The target is a DUF4177 domain-containing protein from Catenuloplanes, possibly a single domain of it.

Target sequence: MATRQSPEEIVATRQVSAGAVLEGRADLRFYHYRHLAVLSDGTVEPERLARLIAAVEHLDAYGWELVTLSPSTDARRLIAILRRRSLG

Starting antibody Fv, numbered sequentially along each chain: VH: QVQLQESGAELVRPGASVKLSCKASGYGSNGGEFNWVKQRPGQGLEWIGNIDPYDDKTNYNQKFKDKATLTVDKSSNTAYIQLSSPTSEDSAVYYCTRVHLLHYYWGQGTTLTVSA VL: DIQLTQSPALMSASPGEKVTMTCSASSSVLALYWYQQKPRSSPKPWIYLASNLESGVPARFSGSGSGTSYSLTISSMEAEDAATYYCQQDDYTSLTFGGGTKLELK

Folding the sequences together gives this model.
């Protein structure tokens, strides 16, 4: 079960975990920035890419489009950078 | 998209306790707090309170904390508001709304009429 | 508690007129939202985070502001825009609504 991320933590770090997104615990109501990072869960998971893509697809249904996907610098996580599709 | 289905209209006598429900469903409906909002005919919107299904934490508008009790059944994804000792002042439309990500989703409203 | 004051409480506009209504907060707001409500209907989310239009909202609508001062603007009034508009803030703990601005077609 993914740890709940507070809205303040998400604003400060500009990132959410894929698990938080999939479990409905990603609270973006104070998130004013156009771009958001979604990070894969954990350090070792056989399903980390599949879960990350599922989270990306969930956010896509709510107006976030995938811009790029890359490994982190230590390659322990995958990072998806999303952009809000409509800013008014 | 998140969908909220509220219970049907209610007609109650003064003093008879009433419990209204709000069932969440649809893609993305498995988290986020429920809020309840009151609107009397021709009047504005009044926030009653909220409840977070994660930990059952509640926050109440002080005006309503002796009137309303908020609960949630996580297994059925349903929030409840119980109104104690209803009077004619409680006759209103009661909306539930729930945040998911950046957006608020609203139920259709439940009309409560307290006949006196 | 943050108080939201909407002005004017009531206004009229002819088709084609520019409409501007305001929402003033007693202290800085973290997140501000706008709703449109027509009779016998639930409030409809209209603008989120002060300036972003909800899906399906006509491009003639815009929102602006920060801190304690916010506005909703309709560049060219249409008959279907007659409604009551509410601003709302969210401070993570509670919601606060403004008193509303009723916009009538003249």
């Amino acid at each position: 079960m993914a740890t709940r991320q507070s809205p303040e933590e998400i604003v400060a770090t500009r990132q959410v975990s894929a698990g938080a997104v999939l479990e409905g615990r990603a609270d973006l109501r104070f998130y004013h920035y156009r771009h958001l990072a979604v990070l894969s869960d954990g350090t070792v998971e056989p399903e980390r890419l599949a879960r990350l893509i599922a989270a990306v697809e969930h956010l896509d249904a709510y107006g976030w489009e995938l811009v790029t996907l890359s490994p982190s610098t230590d390659a322990r996580r995958l990072i998806a950078i999303l952009r809000r599709r409509s800013l008014g | 998209q998140v969908q909220l289905q509220e219970s049907g209209a209610e007609l109650v006598r003064p003093g008879a306790s009433v419990k209204l429900s709000c069932k969440a469903s649809g893609y993305g409906s498995n988290g986020g707090e429920f809020n309840w909002v009151k609107q009397r005919p021709g009047q504005g919107l009044e926030w009653i309170g909220n409840i977070d299904p994660y930990d059952d934490k509640t926050n109440y508008n002080q005006k309503f904390k002796d009137k309303a009790t908020l609960t949630v059944d996580k297994s059925s994804n349903t929030a409840y508001i119980q109104l104690s000792s209803p009077t004619s002042e409680d006759s209103a439309v009661y909306y539930c709304t729930r945040v998911h990500l950046l957006h608020y989703y609203w139920g259709q409203g439940t009309t409560l009429t307290v006949s006196a | 508690d943050i108080q939201l004051t909407q002005s004017p409480a009531l206004m009229s506009a002819s088709p084609g007129e520019k409409v501007t209504m305001t929402c003033s907060a007693s202290s800085s707001v973290l997140a501000l939202y706008w709703y449109q409500q027509k009779p016998r209907s639930s409030p409809k989310p209209w603008i989120y985070l002060a300036s972003n239009l909800e899906s399906g909202v006509p491009a003639r609508f815009s929102g602006s502001g920060s801190g304690t001062s916010y506005s909703l603007t309709i560049s060219s009034m249409e008959a279907e825009d007659a409604a009551t508009y509410y601003c709302q803030q969210d401070d993570y703990t509670s919601l606060t609504f403004g008193g509303g601005t009723k916009l009538e077609l003249k």

Every structure and binding outcome here comes from prediction, with nothing tested experimentally.

The first variant combines heavy-chain Asn30Thr and Gly32Arg in CDR-H1. Asn30 hydrogen-bonds to the backbone of target Leu22, and Gly32 only grazes target Gly24. Predicted affinity rises, and both substitutions are kept. Thr30 makes a backbone hydrogen bond with target Glu23, Arg32 forms a salt bridge with target Asp27, and both rest against target Arg25. Fuller contact with this loop may outweigh placing Arg32 near the target's positive Arg4, Arg25 and Arg29.

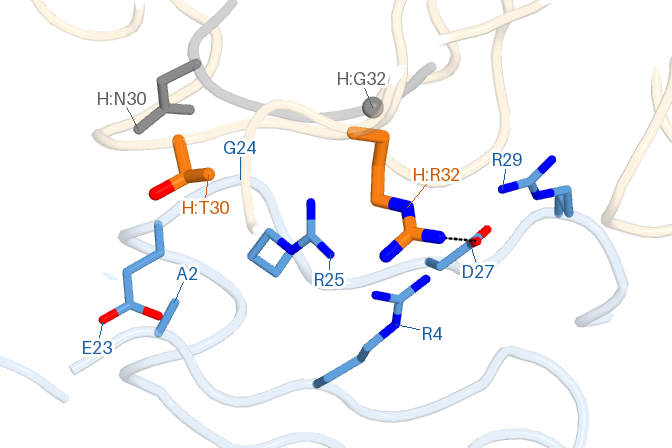
Heavy-chain Asn30Thr and Gly32Arg near target Glu23, Arg25 and Asp27, with old side chains gray, new ones orange and target residues blue. The close-ups each come from a single predicted structure, whose polar contacts are dashed; the text follows the consensus of the predictions, so the two can differ.

Heavy-chain Gly28Thr comes with Val99Pro in CDR-H3. Gly28 skims target Leu22, Glu23 and Gly24, while Val99 lies against target Arg29. The modelled interaction is essentially unchanged, and neither is adopted. Thr28 finds no lasting partner, and Pro99 preserves the Arg29 contact, as a similarly small nonpolar residue might. New hydrogen bonds from heavy-chain Tyr27 to the target backbone bring no net benefit.

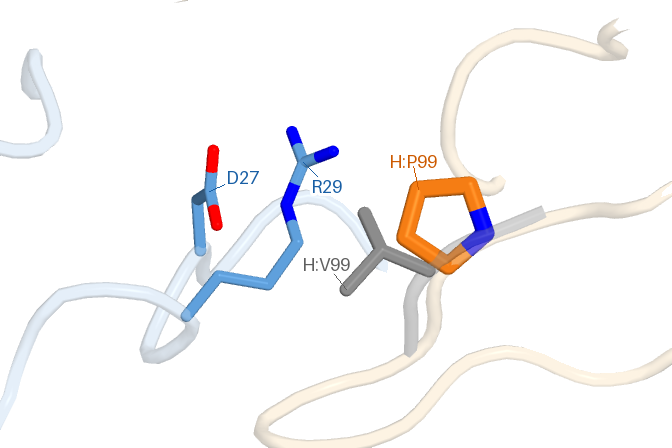
Heavy-chain Val99Pro beside target Asp27 and Arg29.

The next variant carries heavy-chain Gly31Arg and, in CDR-H2, Asp52Leu. The backbone of Gly31 hydrogen-bonds to target Glu23 and Arg25, and Asp52 forms salt bridges with target Arg4 and Arg25. Predicted affinity falls sharply. The variant cannot be placed reliably on the target, so its contacts are unknown. Removing an acid and adding a bulky positive residue beside two arginines plausibly causes repulsion and crowding.

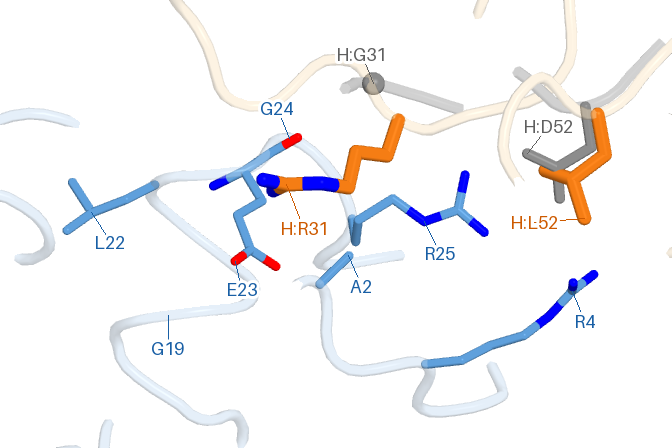
Heavy-chain Gly31Arg and Asp52Leu, overlaid on the earlier design's pose, near target Arg4, Glu23 and Arg25.

Heavy-chain Ser29Asn and Arg32Ile alter a backbone hydrogen-bond partner of target Leu22 and the salt-bridge partner of target Asp27, respectively. By the score, this variant is level with the best design so far, which stays in place. Asn29 makes no consistent contact, while Ile32 still touches Asp27. The salt bridge thus seems dispensable, perhaps because losing it also relieves repulsion from the target's arginines.

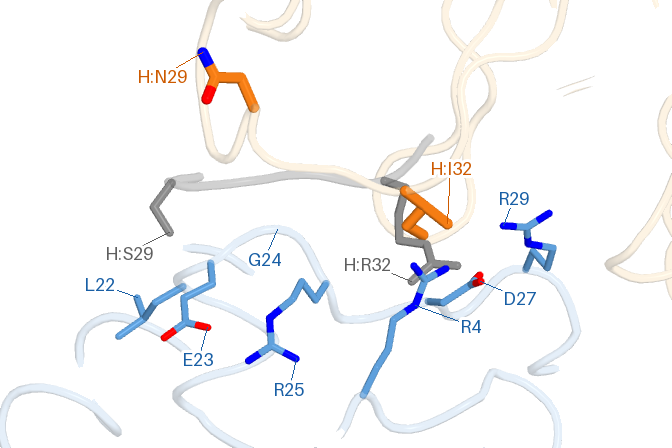
Heavy-chain Ser29Asn and Arg32Ile near target Leu22, Arg25 and Asp27.

Heavy-chain Asp55Asn is paired with Leu102Tyr. Asp55 in CDR-H2 has a salt bridge to target Arg4, and Leu102 in CDR-H3 nestles against target Leu28, Trp64 and Arg84. The modelled interaction gets weaker. Neutral Asn55 loses its hold on Arg4. Tyr102 hydrogen-bonds to target Trp64 and the Tyr62 backbone, but light-chain Tyr33 loses its bond to the target Arg29 backbone. The lost charge pair or the larger ring could be responsible.

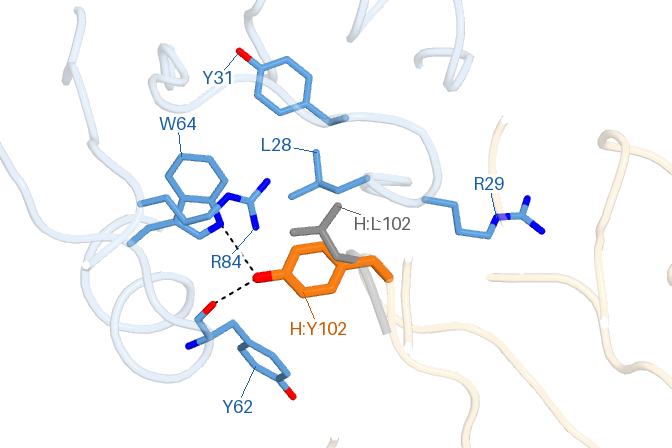
Heavy-chain Leu102Tyr among target Leu28, Tyr62, Trp64 and Arg84.

On the light chain, Ala31Ser in CDR-L1 accompanies Asp90Pro in CDR-L3. Ala31 touches target Phe30, and Asp90 forms a salt bridge with target Arg29. The variant is superior by the score and becomes the best design so far. Ser31 stays against Phe30 and hydrogen-bonds to the Arg29 backbone, while Pro90 lies against both residues. A snug fit may matter more here than a second acid, since heavy-chain Glu33 already pairs with Arg29.

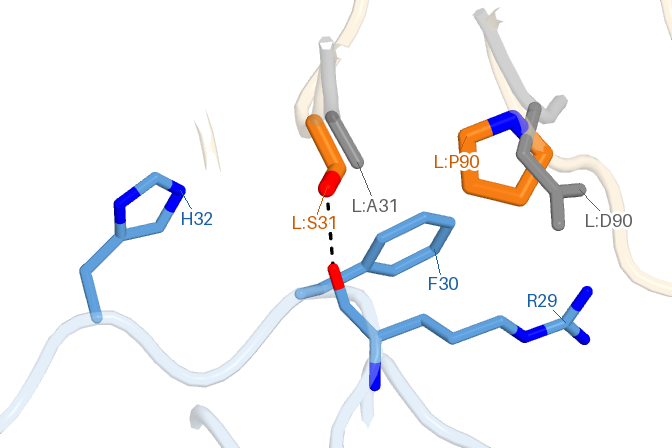
Light-chain Ala31Ser and Asp90Pro beside target Arg29 and Phe30.

Heavy-chain Leu101Val is tried with light-chain Tyr92Asn. Leu101 in CDR-H3 sits among target Leu28, Leu59 and Tyr62, with a backbone hydrogen bond to Leu28, and Tyr92 in CDR-L3 rests on target Pro7. Predicted affinity falls. Val101 keeps the same partners, and Asn92 adds a hydrogen bond to target Glu8, so the contacts offer no clear cause. Both smaller side chains may simply bury less nonpolar surface.

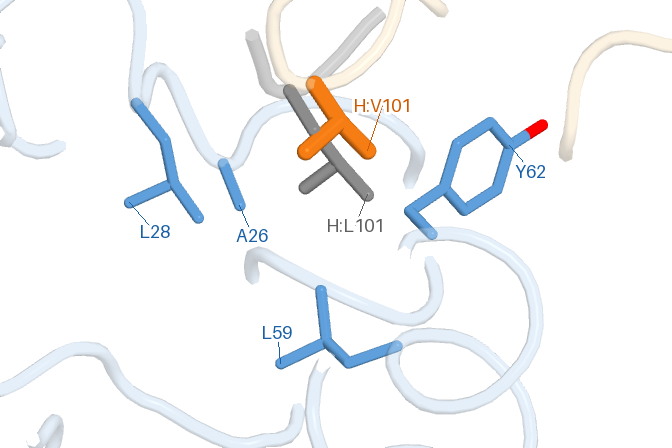
Heavy-chain Leu101Val facing target Leu28, Leu59 and Tyr62.

Another variant joins heavy-chain Tyr104His to light-chain Tyr92Gln. Tyr104 in CDR-H3 lies along target Arg29 and hydrogen-bonds to it, while Tyr92 contacts target Pro7. The result is inferior by the score. His104 still touches Arg29 but loses the hydrogen bond, and Gln92 touches target Ser6 and Pro7 and bonds to Glu8. Both amides tried at position 92 reach Glu8 in poorer variants, suggesting that a ring suits Pro7 better, although neither is tested alone.

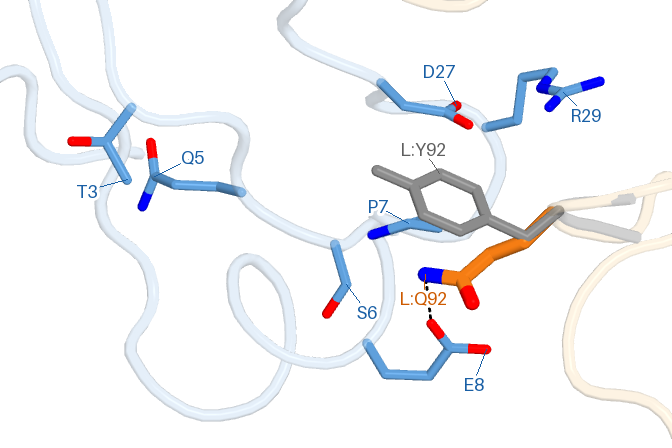
Light-chain Tyr92Gln near target Ser6, Pro7 and Glu8.

Heavy-chain Arg32Tyr and light-chain Pro90Val replace the arginine paired with target Asp27 and the proline against target Arg29 and Phe30. The modelled interaction gets much weaker. Val90 retains both neighbors, and Tyr32 spreads over target Arg4 and Gly24 through Asp27, bonding to the backbone. However, heavy-chain Gly31 and Asp52 lose their bonds to target Arg25. Since isoleucine is tolerated at position 32, disruption by the ring or loss of proline's rigidity is likelier than the missing charge.

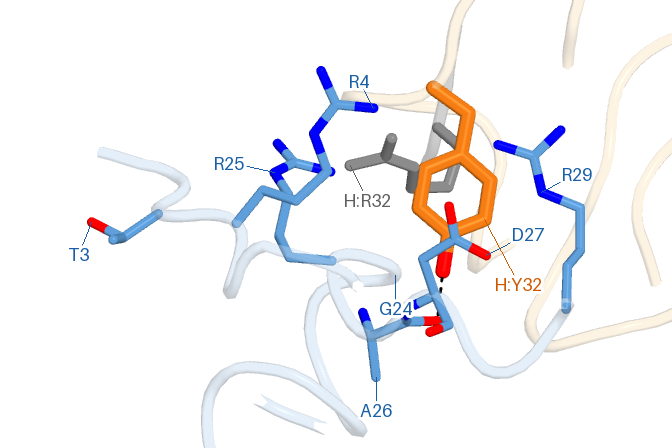
Heavy-chain Arg32Tyr alongside target Arg4, Arg25, Ala26 and Asp27.

Heavy-chain Gly31Asp is combined with light-chain Pro90Gln. Gly31 hydrogen-bonds through its backbone to target Arg25, and Pro90 contacts target Arg29 and Phe30. Predicted affinity falls steeply. The Asp31 backbone bonds to target Arg4 instead, and heavy-chain Asp52 also switches from Arg25 to Arg4. Gln90 hydrogen-bonds to Arg29 but leaves Phe30, and light-chain Ser31 loses its bond to the Arg29 backbone. The fit appears disturbed at both sites.

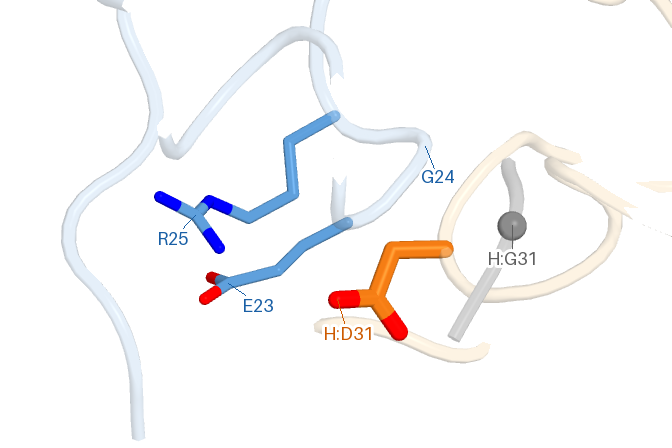
Heavy-chain Gly31Asp next to target Glu23, Gly24 and Arg25.

In CDR-L2, light-chain Asn52Arg and Leu53Ile change residues that only brush target Arg84 and Leu87, respectively. The modelled interaction gets stronger, and both are carried forward. Arg52 lies against Arg84 despite their like charges, Ile53 has no persistent contact, and heavy-chain Asp55 regains its salt bridge to target Arg4. Arginines can stack on one another, which may help, but the contacts explain the gain only partly.

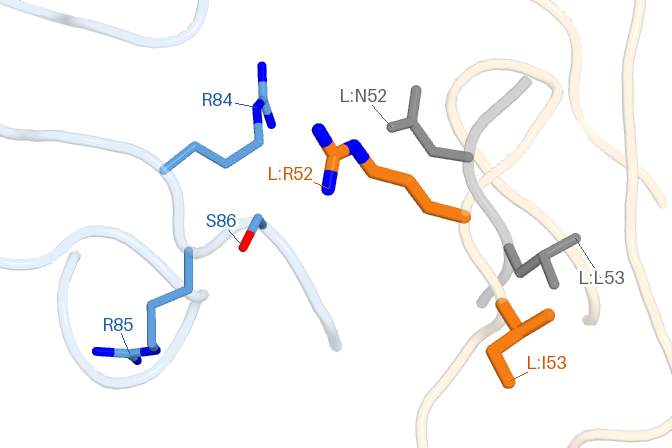
Light-chain Asn52Arg and Leu53Ile near target Arg84, Arg85 and Ser86.

Heavy-chain Gly28Pro comes with Leu102Asp. Gly28 has marginal contact with target Leu22 through Gly24, and Leu102 now touches only target Leu28. Predicted affinity rises, making this the best design so far. Pro28 rests against target Glu23 and may stiffen CDR-H1. Asp102 keeps the Leu28 contact and forms a salt bridge with target Arg84, which the tyrosine tried earlier could not supply. Heavy-chain Leu101 and light-chain Tyr33 also regain hydrogen bonds to the target Arg29 backbone.

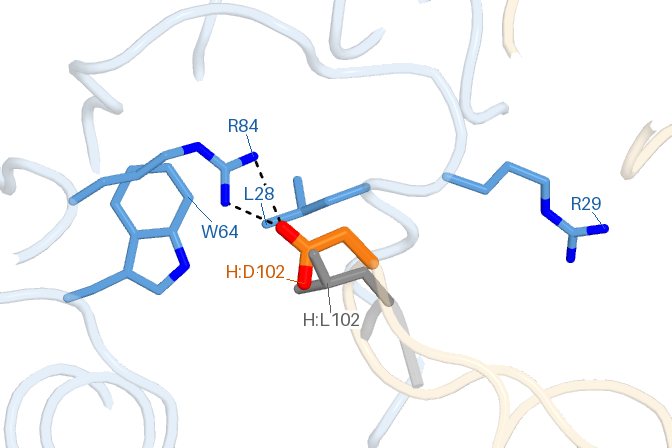
Heavy-chain Leu102Asp near target Leu28, Trp64 and Arg84.

Heavy-chain His100Pro is paired with light-chain Pro90Ala. His100 in CDR-H3 hydrogen-bonds to target His58 and leans on target Tyr62. Pro90 contacts target Arg29 and Phe30, its backbone bonding to Arg29. This variant scores as inferior. Pro100 keeps only Tyr62, Ala90 hardly reaches either neighbor, and heavy-chain Glu33 loses its salt bridge to Arg29. Proline lacks histidine's polar ring, and alanine is probably too small for its space.

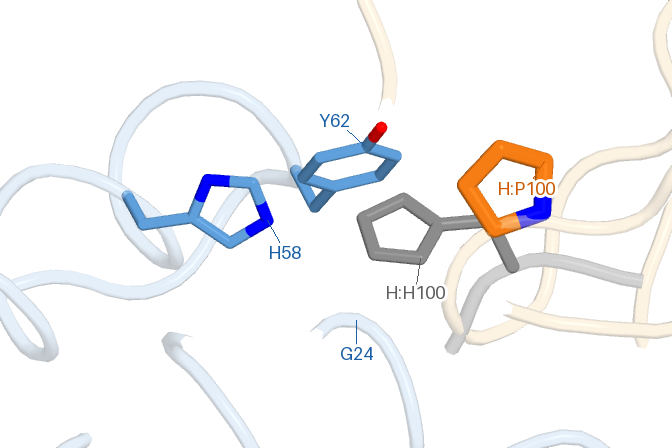
Heavy-chain His100Pro beside target His58 and Tyr62.

Heavy-chain Tyr105Asn, at the end of CDR-H3, accompanies light-chain Tyr33Arg in CDR-L1. Tyr105 just grazes target Tyr62, and Tyr33 hydrogen-bonds to the target Arg29 backbone. The variant is far inferior by the score, and no trustworthy bound arrangement emerges. A positive charge beside Arg29 is a plausible cause, though removing either tyrosine could also unsettle the antibody's loops.

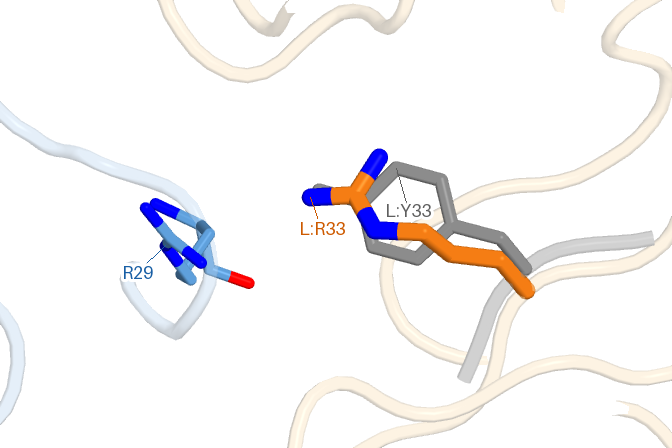
Light-chain Tyr33Arg, overlaid on the earlier design's pose, beside target Arg29.

Heavy-chain Thr30Gln and Gly31Asp change neighbors whose backbones both hydrogen-bond to target Arg25, with Thr30 also bonding to the target Glu23 backbone. The modelled interaction gets weaker. Gln30 bonds to Glu23, but both new backbones turn to target Arg4, and heavy-chain Asp52 and Tyr54 lose contact with Arg25. Every variant replacing Gly31 fares worse, whether with acid or base, which suggests a need for glycine's small size or flexibility.

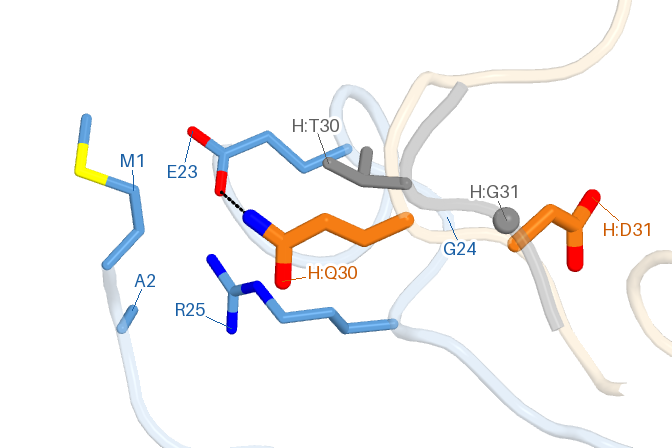
Heavy-chain Thr30Gln and Gly31Asp near target Glu23, Gly24 and Arg25.

The best design overall is the variant that introduces heavy-chain Gly28Pro and Leu102Asp. It also carries heavy-chain Asn30Thr and Gly32Arg, and light-chain Ala31Ser, Asn52Arg, Leu53Ile and Asp90Pro. Its predicted affinity is far above that of the starting design, and its interface is modelled with confidence.

Final sequence: VH: QVQLQESGAELVRPGASVKLSCKASGYPSTGREFNWVKQRPGQGLEWIGNIDPYDDKTNYNQKFKDKATLTVDKSSNTAYIQLSSPTSEDSAVYYCTRVHLDHYYWGQGTTLTVSA VL: DIQLTQSPALMSASPGEKVTMTCSASSSVLSLYWYQQKPRSSPKPWIYLASRIESGVPARFSGSGSGTSYSLTISSMEAEDAATYYCQQPDYTSLTFGGGTKLELK

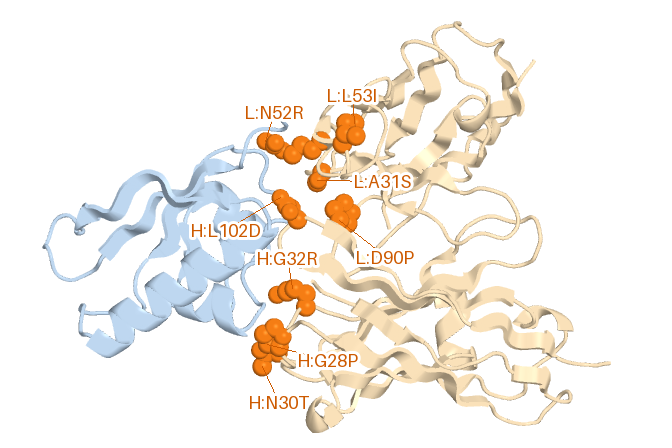
The final complex, with the target pale blue, the binder pale orange and side chains that differ from the start as orange spheres.

The predictions favor a binder that wraps the target loop from Glu23 to His32 and meets the arginine-rich surface with well-placed acids. Heavy-chain Asp52 and Asp55 serve target Arg4, with Asp52 also reaching Arg25, while heavy-chain Glu33 pairs with target Arg29 and Asp102 with target Arg84. In heavy-chain CDR-H1, Pro28, Thr30 and Gly31 follow the target loop closely, and position 32 accepts arginine or isoleucine.

Elsewhere, shape seems to count most. The models favor heavy-chain Leu101 in the hydrophobic patch of target Leu28, Leu59 and Tyr62, with His100 bonding to target His58. On the light chain, they favor Pro90 against target Arg29 and Phe30, hydroxyls at positions 31 and 33 for the Arg29 backbone, Arg52 against target Arg84, and Tyr92 on target Pro7.

Because the substitutions all come in pairs, individual effects remain uncertain. Still, the predictions discourage replacing heavy-chain Gly31 or light-chain Pro90, neutralizing the CDR-H2 acids, putting arginine at light-chain position 33, or gaining hydrogen bonds at the expense of the hold on target Arg25.